A loop tryptophan is the most distinctive residue of this site on a Cyanovirin-N domain-containing protein from Pleosporaceae. Nearby lie a proline, some aliphatic side chains and two adjacent aspartates. The binder is a nanobody, numbered sequentially rather than by an antibody scheme. All structures and binding effects here are computed, not measured.

Target: MHLPTPISTLLLLATSTLAYDSISFTTWNCTDCSPVPGTFCSVNTRSQLPPNLCIPMWNGSTYIRTFDATIPSCQVNLYLEDDCTGAAEVHRENGGRCETKGPTNSFQITC

Starting nanobody: QVQLVESGGGLVQPGRSLRLSCAASGYTVSTYAHAWYRQAPGKQRELVASIFTTGRTDYADSVKGRFTISRDNGKNTVYLQMNSLKPEDTAVYYCNVDFDSYWGQGTQVTVSS

Modelled complex:
Amino acid sequence: MHLPTPISTLLLLATSTLAYDSISFTTWNCTDCSPVPGTFCSVNTRSQLPPNLCIPMWNGSTYIRTFDATIPSCQVNLYLEDDCTGAAEVHRENGGRCETKGPTNSFQITC
Amino acid sequence: QVQLVESGGGLVQPGRSLRLSCAASGYTVSTYAHAWYRQAPGKQRELVASIFTTGRTDYADSVKGRFTISRDNGKNTVYLQMNSLKPEDTAVYYCNVDFDSYWGQGTQVTVSS
Repeated sequence: MHLPTPISTLLLLATSTLAYDSISFTTWNCTDCSPVPGTFCSVNTRSQLPPNLCIPMWNGSTYIRTFDATIPSCQVNLYLEDDCTGAAEVHRENGGRCETKGPTNSFQITC
Repeated sequence: QVQLVESGGGLVQPGRSLRLSCAASGYTVSTYAHAWYRQAPGKQRELVASIFTTGRTDYADSVKGRFTISRDNGKNTVYLQMNSLKPEDTAVYYCNVDFDSYWGQGTQVTVSS
């Protein structure tokens, strides 16, 4: 970040929590992120969390869509362990294209 | 089928204690990590404490040393012991097991003199 007035400053003007609303992702149990009658497919926007918070989640999905990165270095880190330890599976913003994901029991956003 | 029911909130004076309970049904508490979040009026929901399947715990800086997350696997229940309560702890407290799907209805904690 090379500007003296970075986007993070503008995000901080909205509130410190909004400075961290830089990337969104949704996980899906539907093949190719496509709803099929009788299956649960939902969209939940993760927003306004500080980076480096470890968030537990259930491993119940094999697909992910990642979008809305407003800070180019942000990424979604997925972990098999429920405490964000071990190797991260990294997903970066890609215009919301559906990707497969490995088993996941926690996530953490880093920027 | 999965349900979380929070209880134990109330109105208390600063410096007092409360214990929140999160009774879980439809799954076994010991097999998943849990978290407590809180949301004050006009603010975003913030993570307060986590307990992982290993028993390791983690806390927001604003509550470290005052709050303790725990679980009782025999009662299928997660707890938040809140000591030395401050007015800034006033919020609705939510128990969660899966960030996207399974949240309790919340229990109000109000700390005022």

Each mutant changes the working design, the best nanobody so far, which is initially the starting sequence.

## Mutant 1: A33T, F52V

In the binder, Ala33 (CDR1) packs against target Pro56 and Asp82, and Phe52 (CDR2) against target Cys54, Asp82 and Asp83. Mutating both is predicted to weaken binding, and no reliable pose emerges. Valine may cover too little surface, or threonine may crowd the alanine's space.

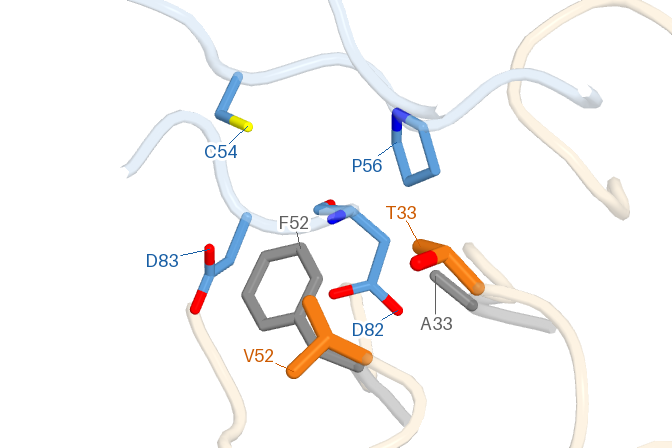
F52V and A33T overlaid on the earlier pose near target Cys54, Pro56, Asp82 and Asp83, with old side chains gray, new ones orange and target residues blue. The close-ups each come from a single predicted structure, whose polar contacts are dashed; a bond that most other predictions lack is treated as absent in the text.

## Mutant 2: R56K, F99I

The binder's Arg56 (CDR2) forms a salt bridge with target Asp83, while Phe99 (CDR3) rests on target Arg46, Leu49 and Ile55. This mutant is inferior by the score, with an uncertain placement. Charge and hydrophobicity are conserved, so side-chain shape may matter.

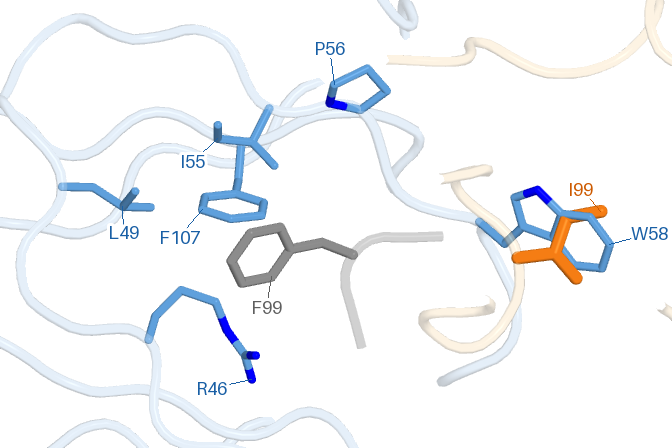
F99I overlaid on the earlier pose near target Arg46, Leu49 and Ile55.

## Mutant 3: T53S, T54N

In CDR2, Thr53 packs against target Asp82 and hydrogen-bonds to it, including through the backbone. Neighboring Thr54 has no steady contact. The pair is predicted to stabilize the complex and enters the working design.

Ser53 keeps the hydrogen bonds, and Asn54 adds one to target Asp83. An amide donor suits a carboxylate, so this may be the gain, though neither mutation is tested alone.

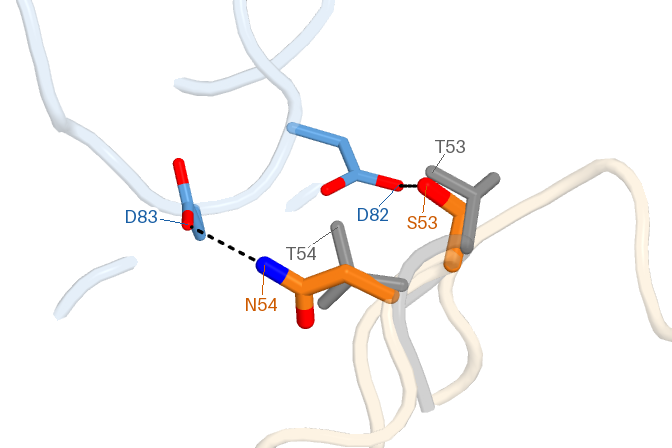
T53S and T54N beside target Asp82 and Asp83.

## Mutant 4: F52E, S53E

Binder Phe52 and Ser53 both touch target Asp82, by packing and hydrogen bonding respectively. Two glutamates here are predicted to weaken binding greatly. The pose is unresolved, but repulsion from the target's aspartates is a likely cause.

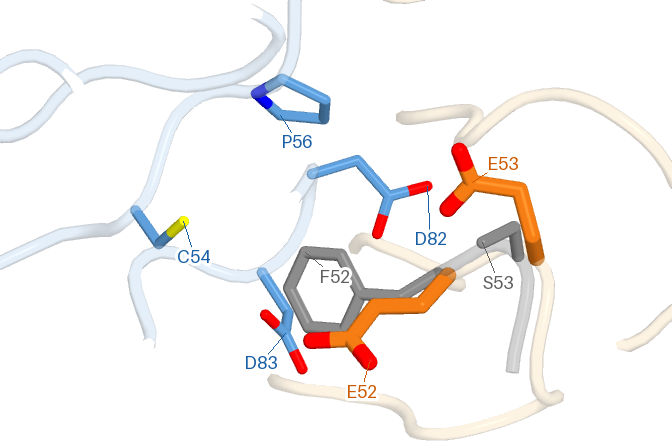
F52E and S53E overlaid on the earlier pose near target Cys54, Asp82 and Asp83.

## Mutant 5: F52Y, D100G

Besides changing Phe52, which lies against target Cys54 and both aspartates, this mutates CDR3's Asp100, which touches target Asn44 and pairs with target Arg46. A large destabilization is predicted, without a dependable pose. Glycine cannot form the salt bridge, and tyrosine's hydroxyl may fit poorly.

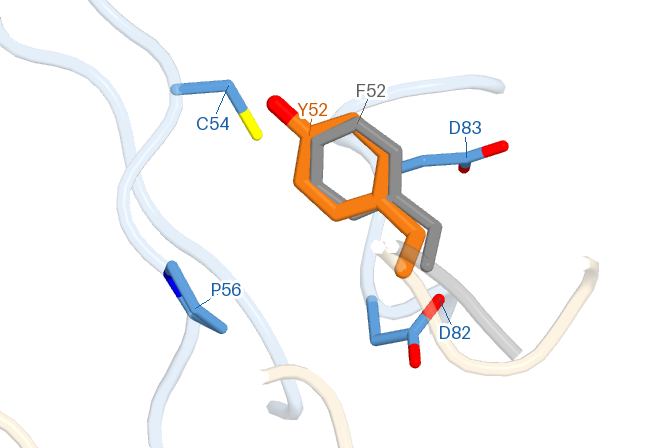
F52Y near target Cys54, Pro56, Asp82 and Asp83.

## Mutant 6: Y32Q, D100L

Tyr32 in CDR1 packs against target Trp58, and binder Asp100 balances the charge of target Arg46. By the score, the mutant is far inferior. No convincing pose forms, plausibly because an aromatic contact and a charge pair are removed together.

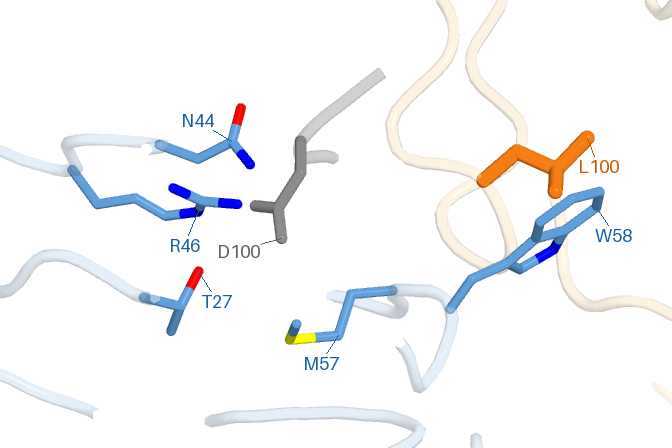
D100L overlaid on the earlier pose near target Asn44, Arg46 and Trp58.

## Mutant 7: R56Y, V97L

Binder Arg56 holds target Asp83 by both side chain and backbone. Val97 in CDR3 packs against target Trp58, with a backbone hydrogen bond to it. The mutations are predicted to destabilize the complex sharply, leaving its geometry unclear. Tyrosine lacks arginine's charge, and leucine may disturb the fit at the indole.

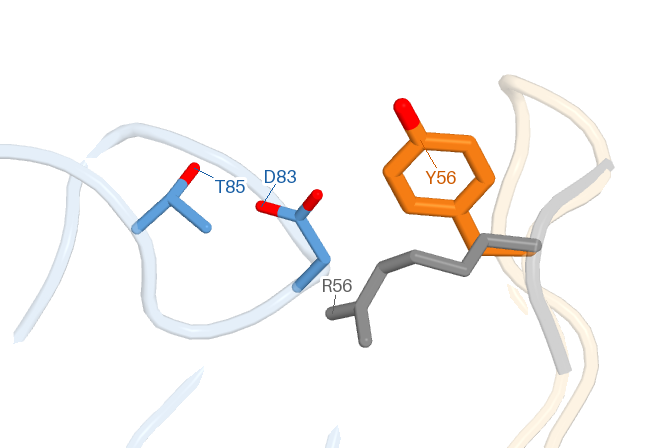
R56Y overlaid on the earlier pose near target Asp83 and Thr85.

## Mutant 8: Y32W, F52L

Two binder rings change: Tyr32 against target Trp58, and Phe52 against target Cys54 and the aspartates. Predicted binding is much weaker, and the nanobody finds no clear position. Tryptophan may be too bulky, or leucine a poor substitute for a flat ring.

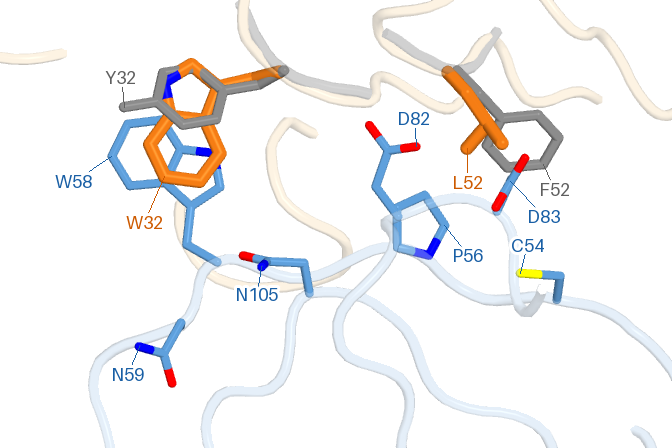
F52L and Y32W overlaid on the earlier pose near target Cys54, Trp58, Asp82 and Asp83.

## Mutant 9: S50L, Y102L

Ser50 in CDR2 only grazes target Cys54 and Pro56, while Tyr102 in CDR3 leans on target Trp58. The double leucine mutant scores as far inferior and has no trustworthy pose. Crowding at position 50 or lost aromatic packing at 102 could explain this.

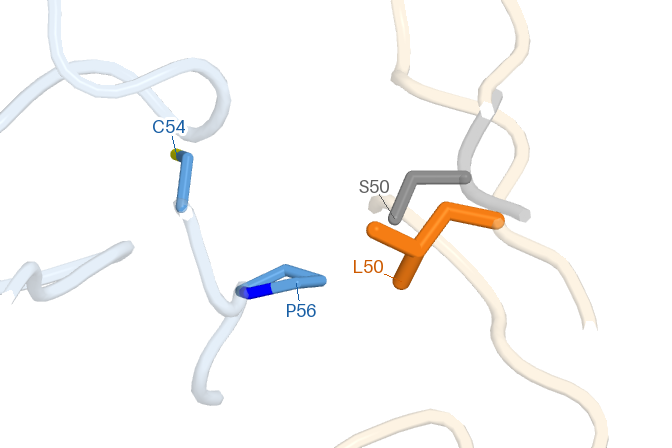
S50L beside target Cys54 and Pro56.

## Mutant 10: S53R, D100T

Binder Ser53 hydrogen-bonds to target Asp82, and binder Asp100 forms a salt bridge with target Arg46. This combination is predicted to weaken binding severely, with no settled pose. Arginine complements Asp82 in charge but may not fit, and threonine gives up the existing charge pair.

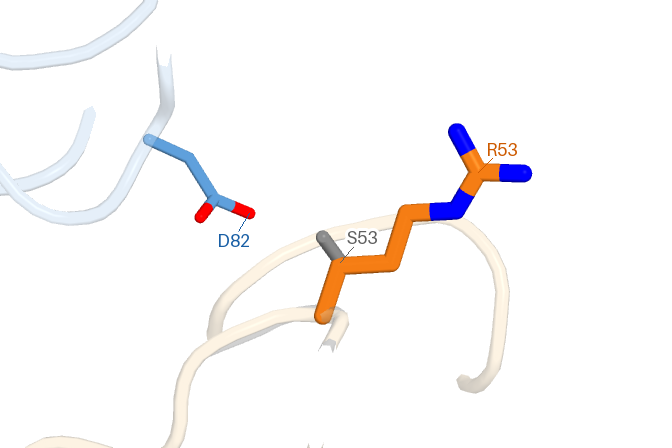
S53R overlaid on the earlier pose beside target Asp82.

## Mutant 11: D98T, S101D

In CDR3, Asp98 packs against target Trp58 and hydrogen-bonds to its backbone, whereas Ser101 has no steady partner. The mutations are predicted to strengthen binding greatly, and both are carried forward.

The pose shifts. Thr98 packs against target Pro56, while Asp101 makes no steady contact. The binder's framework Leu47 gains target Ile55, its Ser50 gains Pro56, and its Asp58 hydrogen-bonds to the target Cys54 backbone. Meanwhile binder Tyr32 and Val97 stop packing on Trp58, and Ala33 loses a backbone hydrogen bond to Asp82. The benefit probably comes from reseating along the target's Cys54 to Pro56 stretch, with neither mutation isolated as its cause.

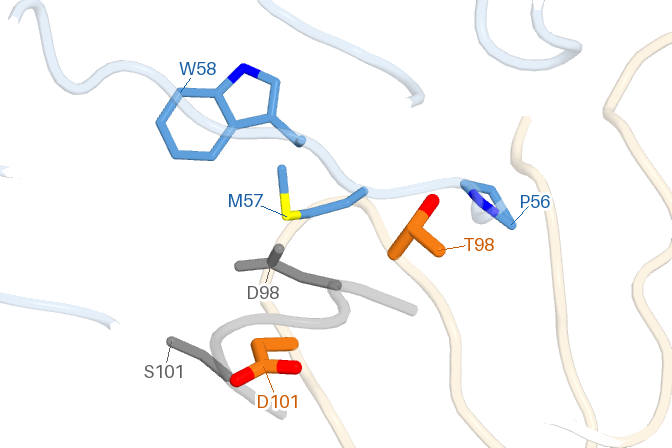
D98T and S101D near target Pro56, Met57 and Trp58.

## Mutant 12: S53D, D58S

Within CDR2, Ser53 hydrogen-bonds to target Asp82 and Asp58 to the target Cys54 backbone. The changes are predicted to destabilize the complex heavily, and no firm pose remains. Aspartate at 53 would face a like charge, and serine at 58 may be too short to reach.

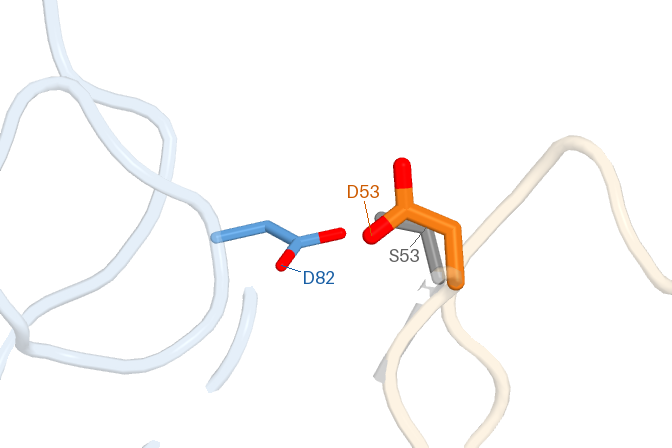
S53D overlaid on the earlier pose beside target Asp82.

## Mutant 13: Y59F, F99Y

Tyr59 in CDR2 brushes target Leu53, and binder Phe99 now only skims target Trp58. This mutant is superior by the score and becomes the working design.

Phe59 remains marginal and Tyr99 has no steady contact, so their own contacts do not explain the gain. Binder Asp101 now packs against Trp58, hinting at an indirect adjustment of CDR3.

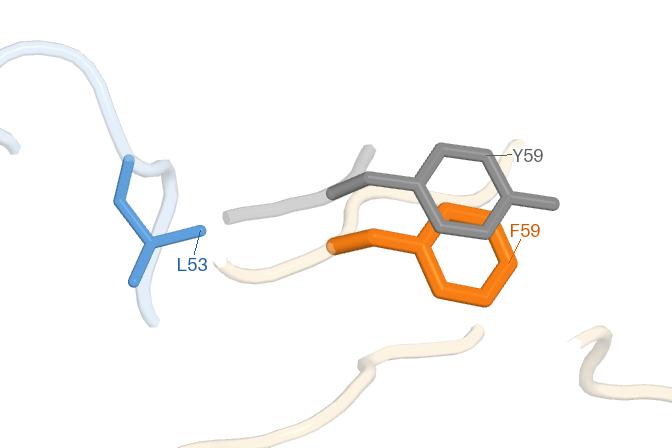
Y59F beside target Leu53.

## Mutant 14: F52H, D101M

Binder Phe52 now covers target Pro56 as well as Cys54 and both aspartates, and binder Asp101 touches target Trp58. The prediction is for much weaker binding, with the placement in doubt. Histidine may be too polar for this packing role, or methionine may unsettle CDR3.

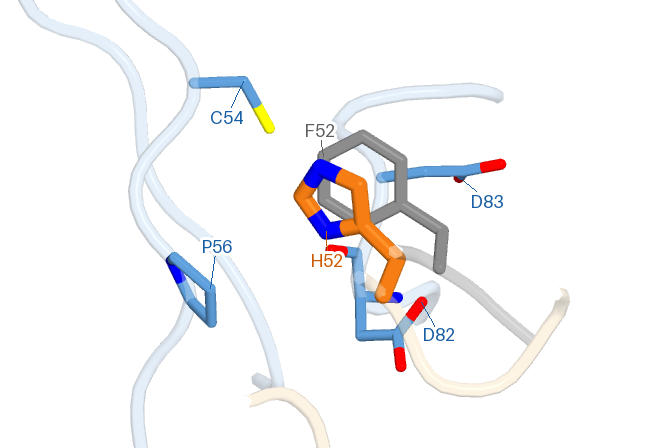
F52H near target Cys54, Pro56, Asp82 and Asp83.

## Mutant 15: D58Q, T98Q

Binder Asp58 bonds to the target Cys54 backbone, and Thr98 packs against target Pro56 and Met57. Predicted binding is essentially unchanged, so the working design stays.

Gln58 keeps the hydrogen bond and packs against target Leu53 and Cys54. Gln98 packs against Met57 and Trp58 and bonds to their backbones. As the pose shifts, binder Tyr32 and Val97 regain Trp58, and binder Gln44 bonds to target Gln48. However, binder Leu47 loses Ile55, and Ser50 and Phe52 lose Pro56. The gains and losses appear to cancel.

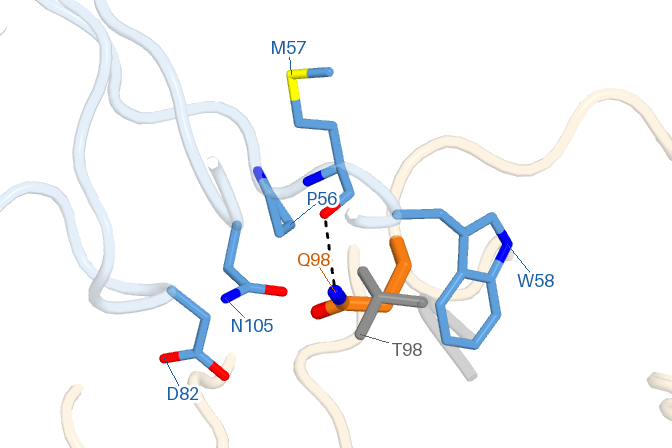
T98Q near target Pro56, Met57 and Trp58.

## Mutant 16: D58G, D100S

Both binder aspartates make hydrogen bonds, Asp58 to the target Cys54 backbone and Asp100 now to target Trp58. Replacing them is predicted to weaken binding greatly.

Gly58 has no steady contact, Ser100 hardly reaches Trp58, and binder Arg56 loses its salt bridge to target Asp83. Shortening these side chains seems to loosen the wider interface.

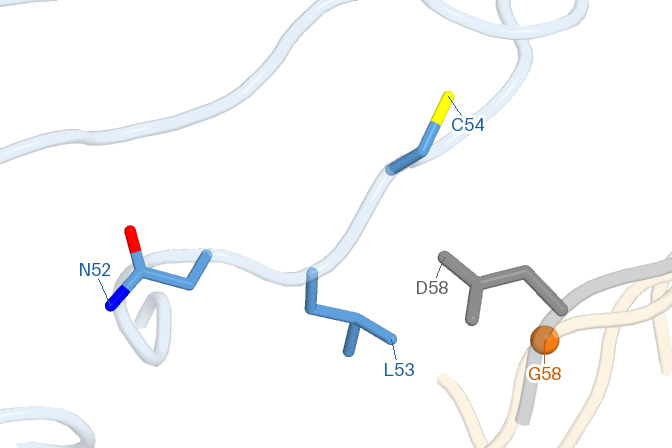
D58G near target Asn52, Leu53 and Cys54.

## Mutant 17: A33G, D101E

Binder Ala33 sits against target Pro56 and Asp82, and binder Asp101 against target Trp58. The mutant is far inferior by the score, with no reliable pose. Glycine removes a packing methyl group, and glutamate may be too long despite keeping the charge.

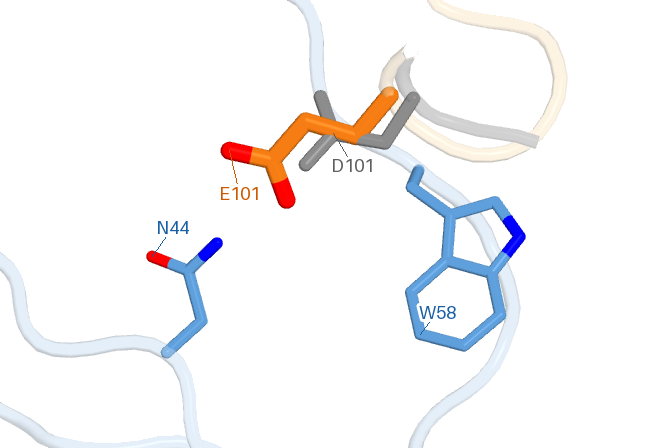
D101E overlaid on the earlier pose near target Asn44 and Trp58.

## What this target wants

The best design is mutant 13, carrying T53S, T54N, Y59F, D98T, F99Y and S101D. It is predicted to bind far more strongly than the start, with a confidently modelled interface.

Final nanobody: QVQLVESGGGLVQPGRSLRLSCAASGYTVSTYAHAWYRQAPGKQRELVASIFSNGRTDFADSVKGRFTISRDNGKNTVYLQMNSLKPEDTAVYYCNVTYDDYWGQGTQVTVSS

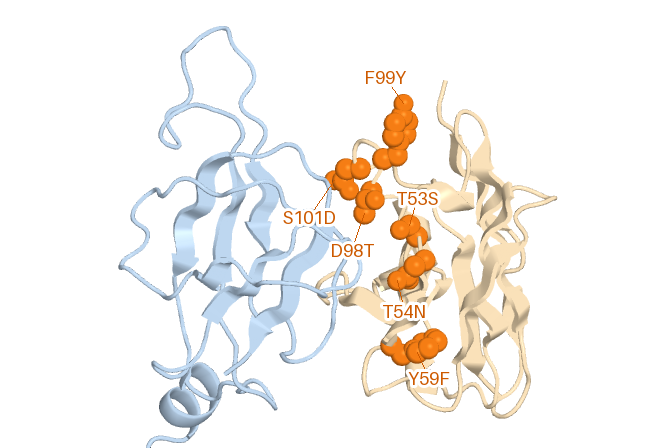
The final complex, with the target pale blue, the binder pale orange and side chains that differ from the start as orange spheres.

Because all mutations came in pairs, preferences at single positions are inferences. At the target's Asp82 and Asp83, the predictions favor hydrogen-bond donors and a positive charge from the binder: small Ser53, Asn54 and Arg56.

Along target Leu53 to Met57, they favor close packing by binder Ala33, Leu47, Ser50, Phe52 and Thr98. Binder position 58 seems to need a polar side chain that reaches the Cys54 backbone, as aspartate and glutamine do. At target Trp58, the favored arrangement has binder Asp100 hydrogen-bonding and Asp101 packing.

The predictions argue against acidic or long side chains at binder position 53 and very short ones at 58. They also discourage replacing Ala33, Arg56, Asp100, Asp101 or especially Phe52, where every mutant fares worse, even those with another aromatic ring.